# Shaping a Minibinder Against HypA

HypA is a hydrogenase maturation factor, a protein that helps deliver nickel to hydrogenases. The site that concerns us combines an exposed β-strand edge with neighbouring helices and loops, and our binder is a 66-residue miniprotein.

Target sequence: MHEWALAEAVVAAAVKAAKREHLDTITAIHVKLGELQQIEHEILEFALKEILAQEEPLLRSARIEFQLEKASFKCRNCQKEWTFDDADLSPEEAESIHFIPEIAHVYMRCIACSSPDFEVIHGRGIWLVSLQGVRSDGPKT

Starting binder: GKKPVTIYFPQDPEDAEGFIYPEPSKDEIKNFLRSLFPKEKLKSVAKLLLKYTYNEYFKSTLKELL

Predicted structure:
């Protein structure tokens, strides 16, 4: 489910956007990895490259660029903001949150007021940030 | 000829074209919760999570534990 399913979803989104924008090729894909998703970027990169090589000439030679987005949280009670590192979680607790981020409400409290009522403001999900490619100006010449 | 193009994606889950959200199946979520918490605590954990989470897919899964 994890890196391979994510790689397939990234490629599907990239292809859809490239076709909408009439790109001849994609030369780079920029992916932002949310810290909460516990993605092994080497495994995701391998999966992306394998999928790109096999299924889409449009993408076959695209390079992959990754960016880590640090997790951050904001208390709904007192508006304090904090990071995953500030939360003082055991390794087991942190691992659970990486698998299902919503579990954070079991283990994590606002570092100022101890409220369990907070939101995740950064670090969730995987995003396509951008695609780079080339497009013809008109009829191919 | 050929010209370089950059396509940017919104970084907003509400405008989701570039947002790739990993969704475990409902069974995977339930089995994970059962592996973390003793059977006698599952209802209280589910009630706590229902109170604070805004993820509707996760909420519907939690209701199946109650």

Every structure and every change in binding here is a computed prediction, not a measurement.

At the start, the binder's two strands make backbone hydrogen bonds along target residues I126 to R135, while its helices gather around target residues S96 to V106. Each variant is made from the current lead and compared with it. Target residues are always identified as such; all others belong to the binder.

## F32A, Y54N and F58A

With F32A, Y54N and F58A, does the binder become less sticky toward HypA? No, it is predicted to be about equally sticky, and the starting design remains the lead.

In the first helix, A32 keeps target F99 and I100 but no longer reaches target S96 and I103. Loop residue 54 leaves target R76, and A58 in the third helix retains only target E102. The contacts do not explain why these losses cost so little.

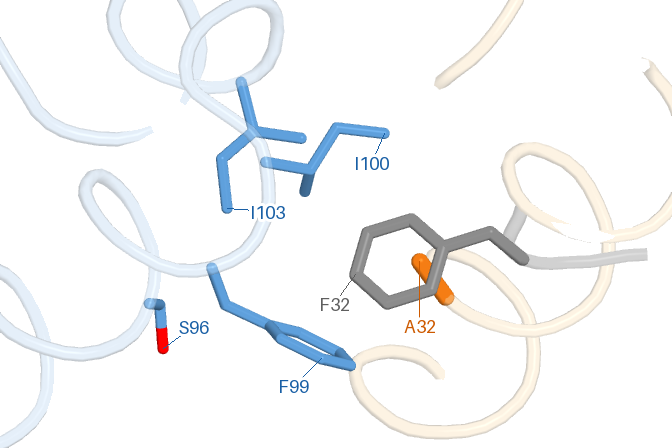
F32A, with the old side chain gray, the new one orange, and target S96, F99, I100 and I103 blue. The close-ups each come from a single predicted structure, whose polar contacts are dashed; some don't hold up in repeat predictions, and the text doesn't count them.

## E28D and I29F

Do E28D and I29F bring stronger binding than the current lead's? No, predicted binding roughly matches it, so neither is kept.

Both sit in the first helix. Shortening E28 removes only a glancing contact with target F99, and phenylalanine rests against target I100 as isoleucine did.

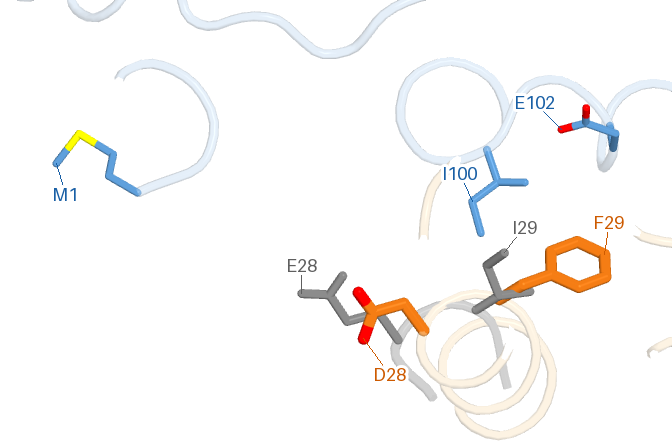
I29F and E28D with target M1, I100 and E102.

## Y54T and N55Y

How would you judge the effect of Y54T and N55Y on affinity? No discernible effect is predicted, and the lead stands.

In this loop, T54 only grazes target R76, while Y55 stays against target E102 without asparagine's hydrogen bond. A new bond from the Y52 backbone to target R76 may compensate.

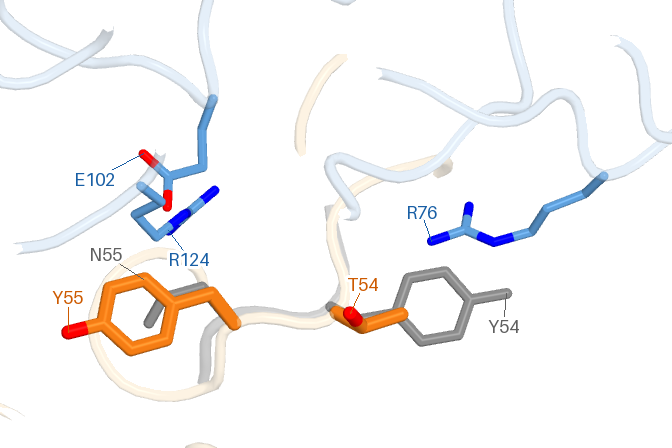
N55Y and Y54T with target R76, E102 and R124.

## Y8I, F9L and F32Y

Could Y8I, F9L and F32Y give the binder a tighter hold? No, the modelled hold stays similar, and we set them aside.

On the first strand, I8 makes less contact with target S130, and L9 loses target A17 and L131. Its backbone bond to target V129 survives, which may matter more than side-chain size. Y32 keeps phenylalanine's partners.

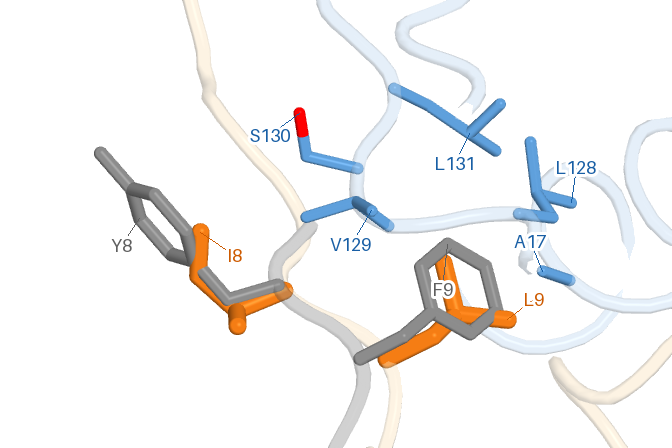
F9L and Y8I with target A17 and L128 to L131.

## Y21F, L36T and L48I

Can Y21F, L36T and L48I be regarded as beneficial? No, they are predicted to be inconsequential together, and none is retained.

Without its hydroxyl, loop residue 21 loses the hydrogen bond to target R124 and lies against target Q37 and G125. In the helices, T36 and I48 merely brush HypA. New contacts from P22 and F37 may offset this.

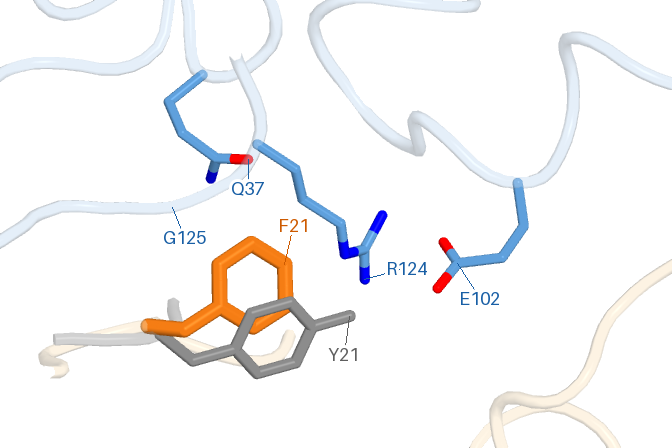
Y21F with target Q37, E102, R124 and G125.

## K3H, Y8A and E17Q

Do K3H, Y8A and E17Q make the binder less sticky? No, computed stickiness is about equal, leaving the lead unchanged.

On the first strand, H3 relieves a close approach of positive charges with target R135 and adds a hydrogen bond there. However, A8 scarcely reaches target S130, and loop residue 17 loses its salt bridge to target R20. Gains and losses may cancel.

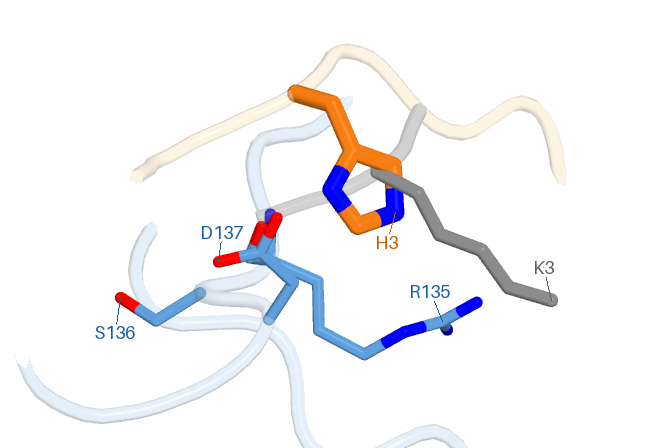
K3H with target R135, S136 and D137.

## G18A, F19Y and P22D

Does stronger binding follow from G18A, F19Y and P22D? Yes, stronger binding is predicted, and this variant becomes the current lead.

On the second strand, A18 preserves the backbone bond to target L128, and Y19 touches target G125 as well as W127. In the following loop, proline lay against target L6; aspartate instead hydrogen-bonds to target H2, something proline's side chain cannot do. That is a plausible gain, though no mutation is isolated.

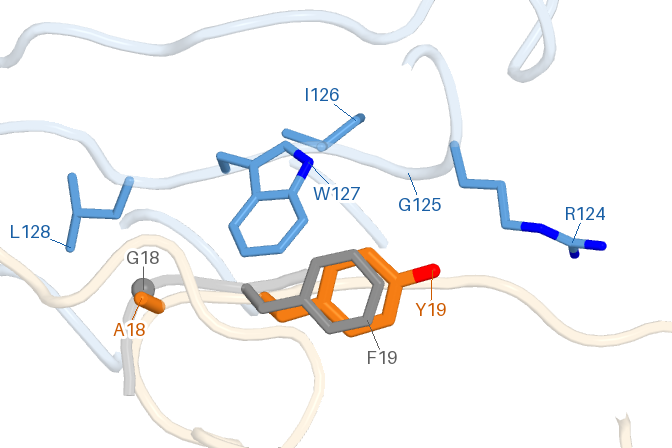
F19Y and G18A with target R124 to L128.

## Y19W and F32I

What do Y19W and F32I do to affinity? Predicted affinity hardly moves, so neither goes forward.

The larger ring at 19 finds the same partners, target G125 and W127. I32 gives up target S96 and I103, but L36 picks up the former and F37 meets target Y107, suggesting that neighbours can share this work.

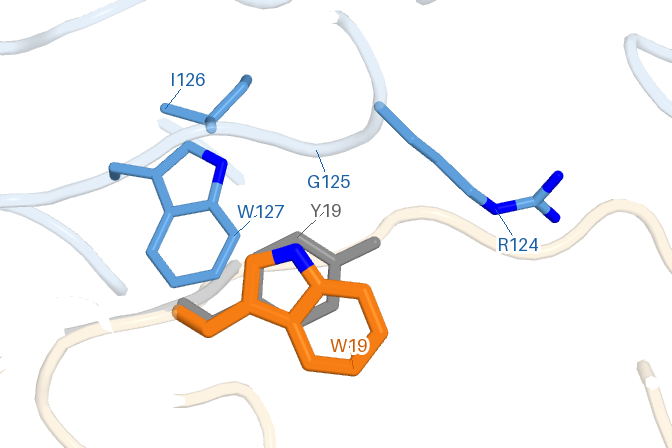
Y19W with target R124 to W127.

## I7L, L48F and N55Q

Might I7L, L48F and N55Q tighten the hold? No, a similar hold is expected, and the lead stays.

On the first strand, L7 adds packing against target L131. In the second helix, F48 covers target H105 and V106 as leucine did. The longer Q55 loses the hydrogen bond to target E102, possibly cancelling a small gain.

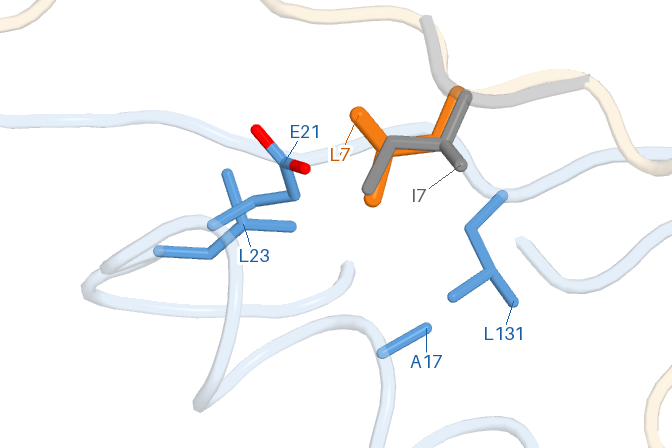
I7L with target A17, E21, L23 and L131.

## Y19F, T53K and N55Y

Are Y19F, T53K and N55Y beneficial for engaging HypA? No, they are predicted to be detrimental and are dropped.

F19 keeps its partners. In the loop, K53 loses threonine's light touch on target E102 and H105, and Y55 exchanges its bond to target E102 for contact with target R124. N55Y was tolerated earlier alongside Y54T, so the cost may lie in the other mutations or in the combination.

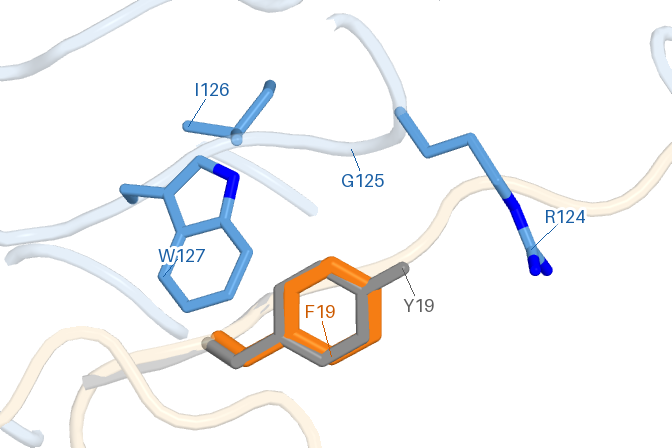
Y19F with target R124 to W127.

## F9W, Q11I and L33A

With F9W, Q11I and L33A, does the binder become less sticky? Yes, it is modelled as less sticky, and we keep the lead.

W9 preserves phenylalanine's contacts. In the next loop, nonpolar I11 cannot reproduce glutamine's hydrogen bonds to target K32 and the backbone of target L128. In the first helix, A33 falls short of target I103. Either loss could contribute, although residue 33 has lost that contact before without penalty.

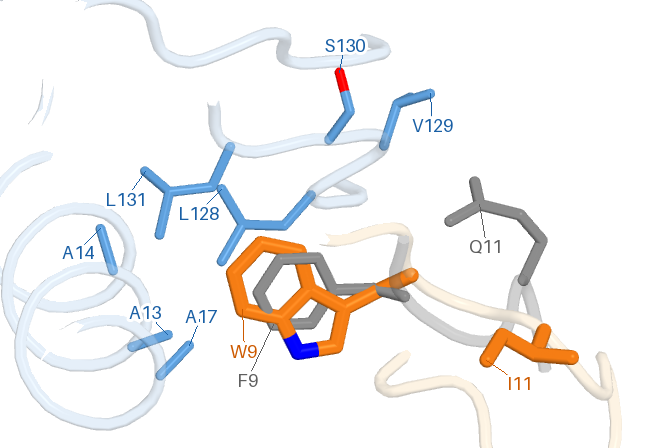
F9W and Q11I with target A13, A14, A17 and L128 to L131.

## E23Y and I29S

Do E23Y and I29S bring stronger binding than the current lead's? Yes, computed binding strengthens, and both are carried forward.

Loop residue E23 had no stable partner. Tyrosine lies against target E102 and hydrogen-bonds to both it and target R124, while the small S29 nearly lets go of target I100. Elsewhere, Y52 gains a hydrogen bond to target D117. The new polar contacts probably outweigh the lost packing.

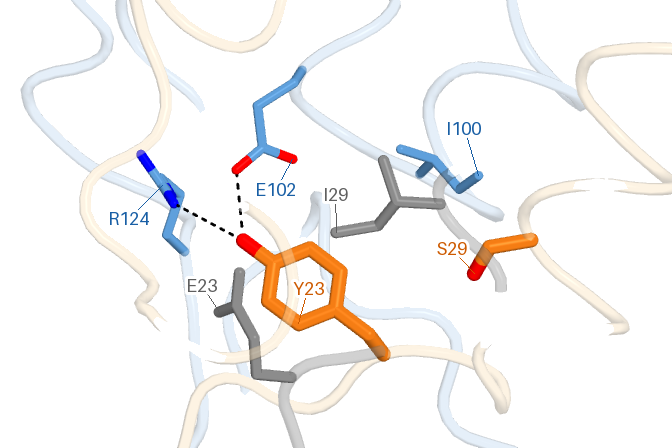
E23Y and I29S with target I100, E102 and R124.

## S29I, T53A and Y54D

How does affinity respond to S29I, T53A and Y54D? The prediction shows no clear change, so the lead remains.

I29 recovers target I100, and D54 turns a faint contact with target R76 into a salt bridge, albeit near the negative target E119. Meanwhile, A53 loses threonine's hydrogen bond to target E102, and Y52 loses its bond to target D117. The trade appears even.

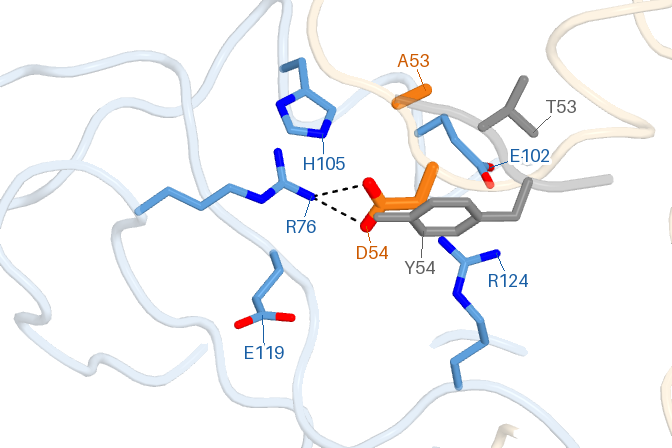
Y54D and T53A with target R76, E102, H105, E119 and R124.

## P13V, Y21H and Y23H

Could P13V, Y21H and Y23H give a tighter hold? No, the predicted hold is much the same, and none is adopted.

All three are in loops. V13 meets target W127 as proline did, while H21 withdraws from target Q37 and P101. H23 loses target R124 but still hydrogen-bonds to target E102, suggesting that another polar ring can serve here.

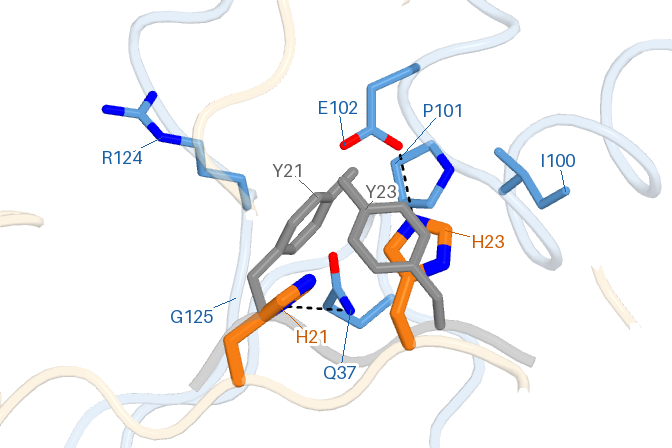
Y21H and Y23H with target Q37, I100 to E102, R124 and G125.

## I7V, P13F and F32Y

Can we call I7V, P13F and F32Y beneficial? No, their computed effect is negligible, and the lead is unchanged.

The shorter V7 loses target L23 but keeps its backbone bond to target L131. F13 still meets target W127, and Y32 still covers target S96, F99 and I103, so the added bulk finds no new partner.

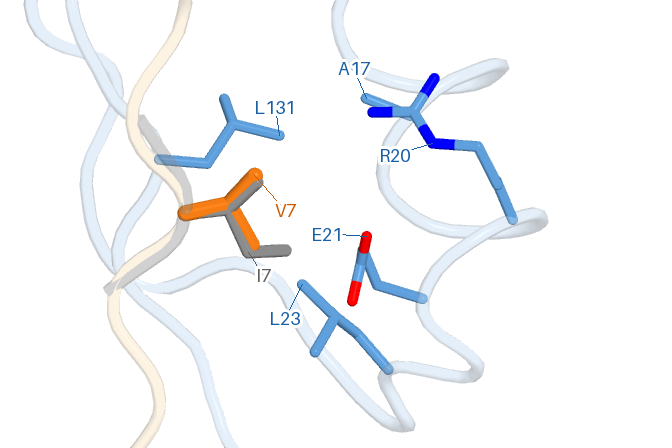
I7V with target A17, R20, E21, L23 and L131.

## D22Q and T53N

Is the binder less sticky with D22Q and T53N? Yes, it is predicted to be far less sticky, and both are discarded.

D22 hydrogen-bonded to target H2, touched target L6 and bonded through its backbone to target Q37. The longer, neutral glutamine keeps none of this. N53 stays beside target E102 without threonine's hydrogen bond. Because the T53A variant lost that bond without a net penalty, suspicion falls mainly on D22Q.

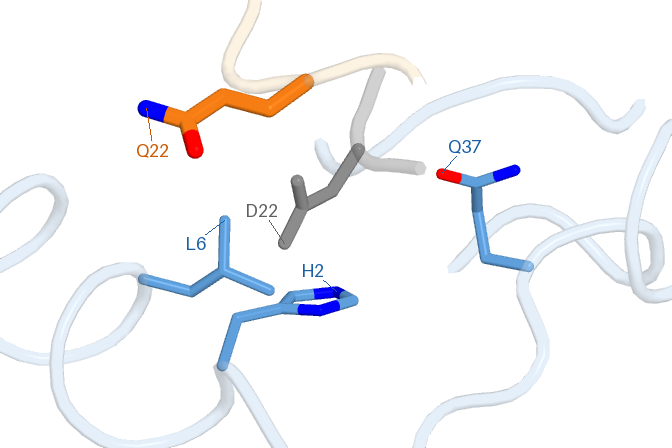
D22Q with target H2, L6 and Q37.

## K3R, Y8E and L48S

Do K3R, Y8E and L48S produce stronger binding? No, predicted binding weakens sharply, and the lead stands.

R3 gains a salt bridge to target D137, but E8 only skims target S130, and the small, polar S48 abandons target H105 and V106. Variants with isoleucine or phenylalanine at 48 were tolerated, so losing hydrophobic bulk is a likely cause. Position 8 has tolerated smaller residues, though its new charge could also hurt.

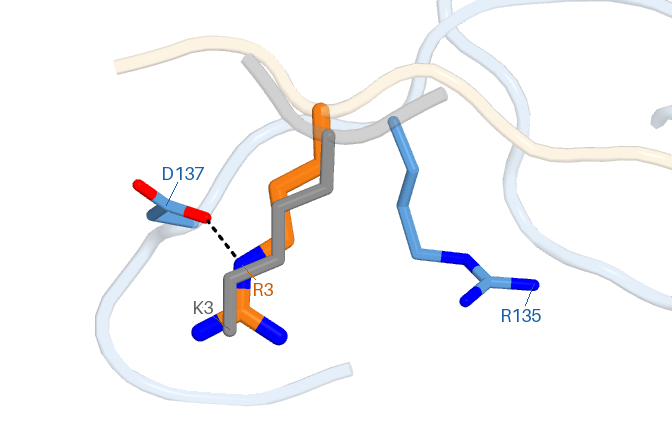
K3R with target R135 and D137.

## L36G and L49I

What effect do L36G and L49I have on affinity? Predicted affinity falls steeply, so neither is kept.

I49 keeps target E102 and I103, and G36 loses only marginal contacts, which hardly explains the drop. Farther away, Y23 loses its hydrogen bond to target E102. Since threonine was tolerated at 36, flexible glycine may be unsettling the first helix and shifting the interface.

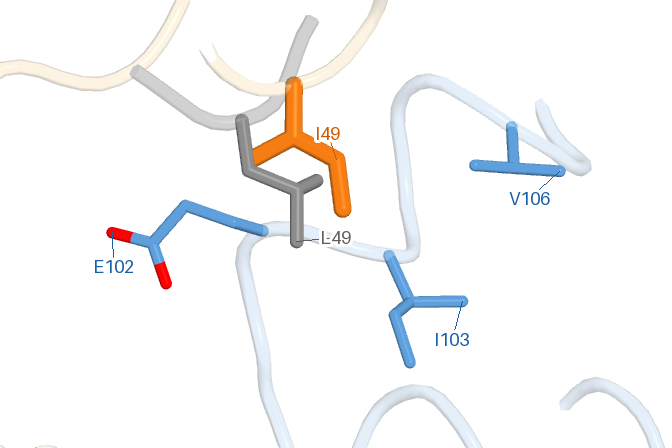
L49I with target E102, I103 and V106.

## Y21E, L48F and Y54D

Could Y21E, L48F and Y54D tighten the binder's hold? Yes, a tighter hold is predicted, and this variant takes the lead.

Residue 21 leaves target Q37 and P101 to form a salt bridge with target R124. D54 pairs with target R76, despite target E119 nearby, and F48 extends beyond target H105 and V106 to target P116. L48F and Y54D each appeared in neutral variants, so Y21E or the combination may make the difference.

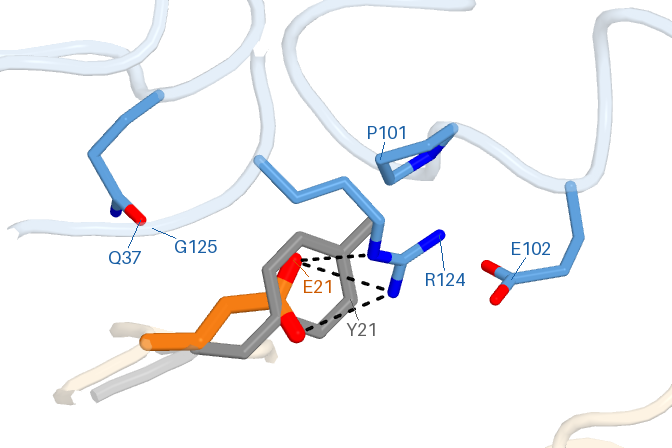
Y21E with target Q37, P101, E102, R124 and G125.

## What HypA wants from a binder

This lead is the best design overall, predicted to bind far better than the start, with a confidently modelled interface. It carries G18A, F19Y, Y21E, P22D, E23Y, I29S, L48F and Y54D.

Final binder: GKKPVTIYFPQDPEDAEAYIEDYPSKDESKNFLRSLFPKEKLKSVAKFLLKYTDNEYFKSTLKELL

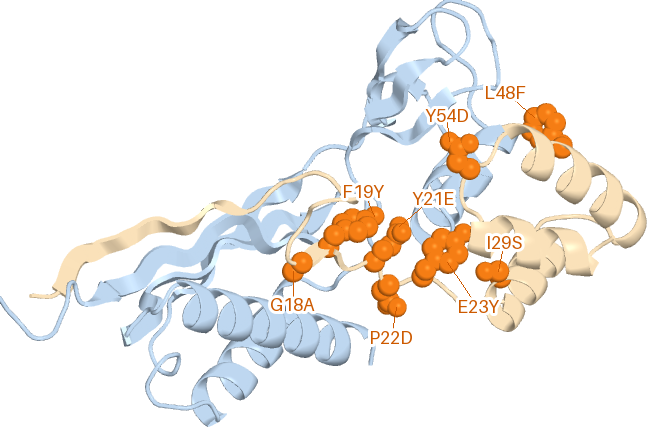
The whole final complex, with the target pale blue, the binder pale orange, and side chains that differ from the start as orange spheres.

The predictions favor a binder that pairs its strands with HypA's exposed strand, supported by hydrophobic side chains at 7, 9 and 20 and an aromatic ring at 19. Over target F99 to V106, they favor hydrophobic cover, particularly a bulky residue at 48, while 29 and 32 accept varied replacements.

In the loops, they favor matched polar partners: glutamine at 11 for target K32, aspartate at 22 for target H2, a hydrogen-bonding ring at 23 for target E102, and acids at 21 and 54 for target R124 and R76.

Because the mutations came in groups, the warnings are inferences too. The predictions argue against glutamine at 22, serine at 48 and glycine at 36, against a nonpolar residue at 11, and against withdrawing both 53 and 55 from target E102.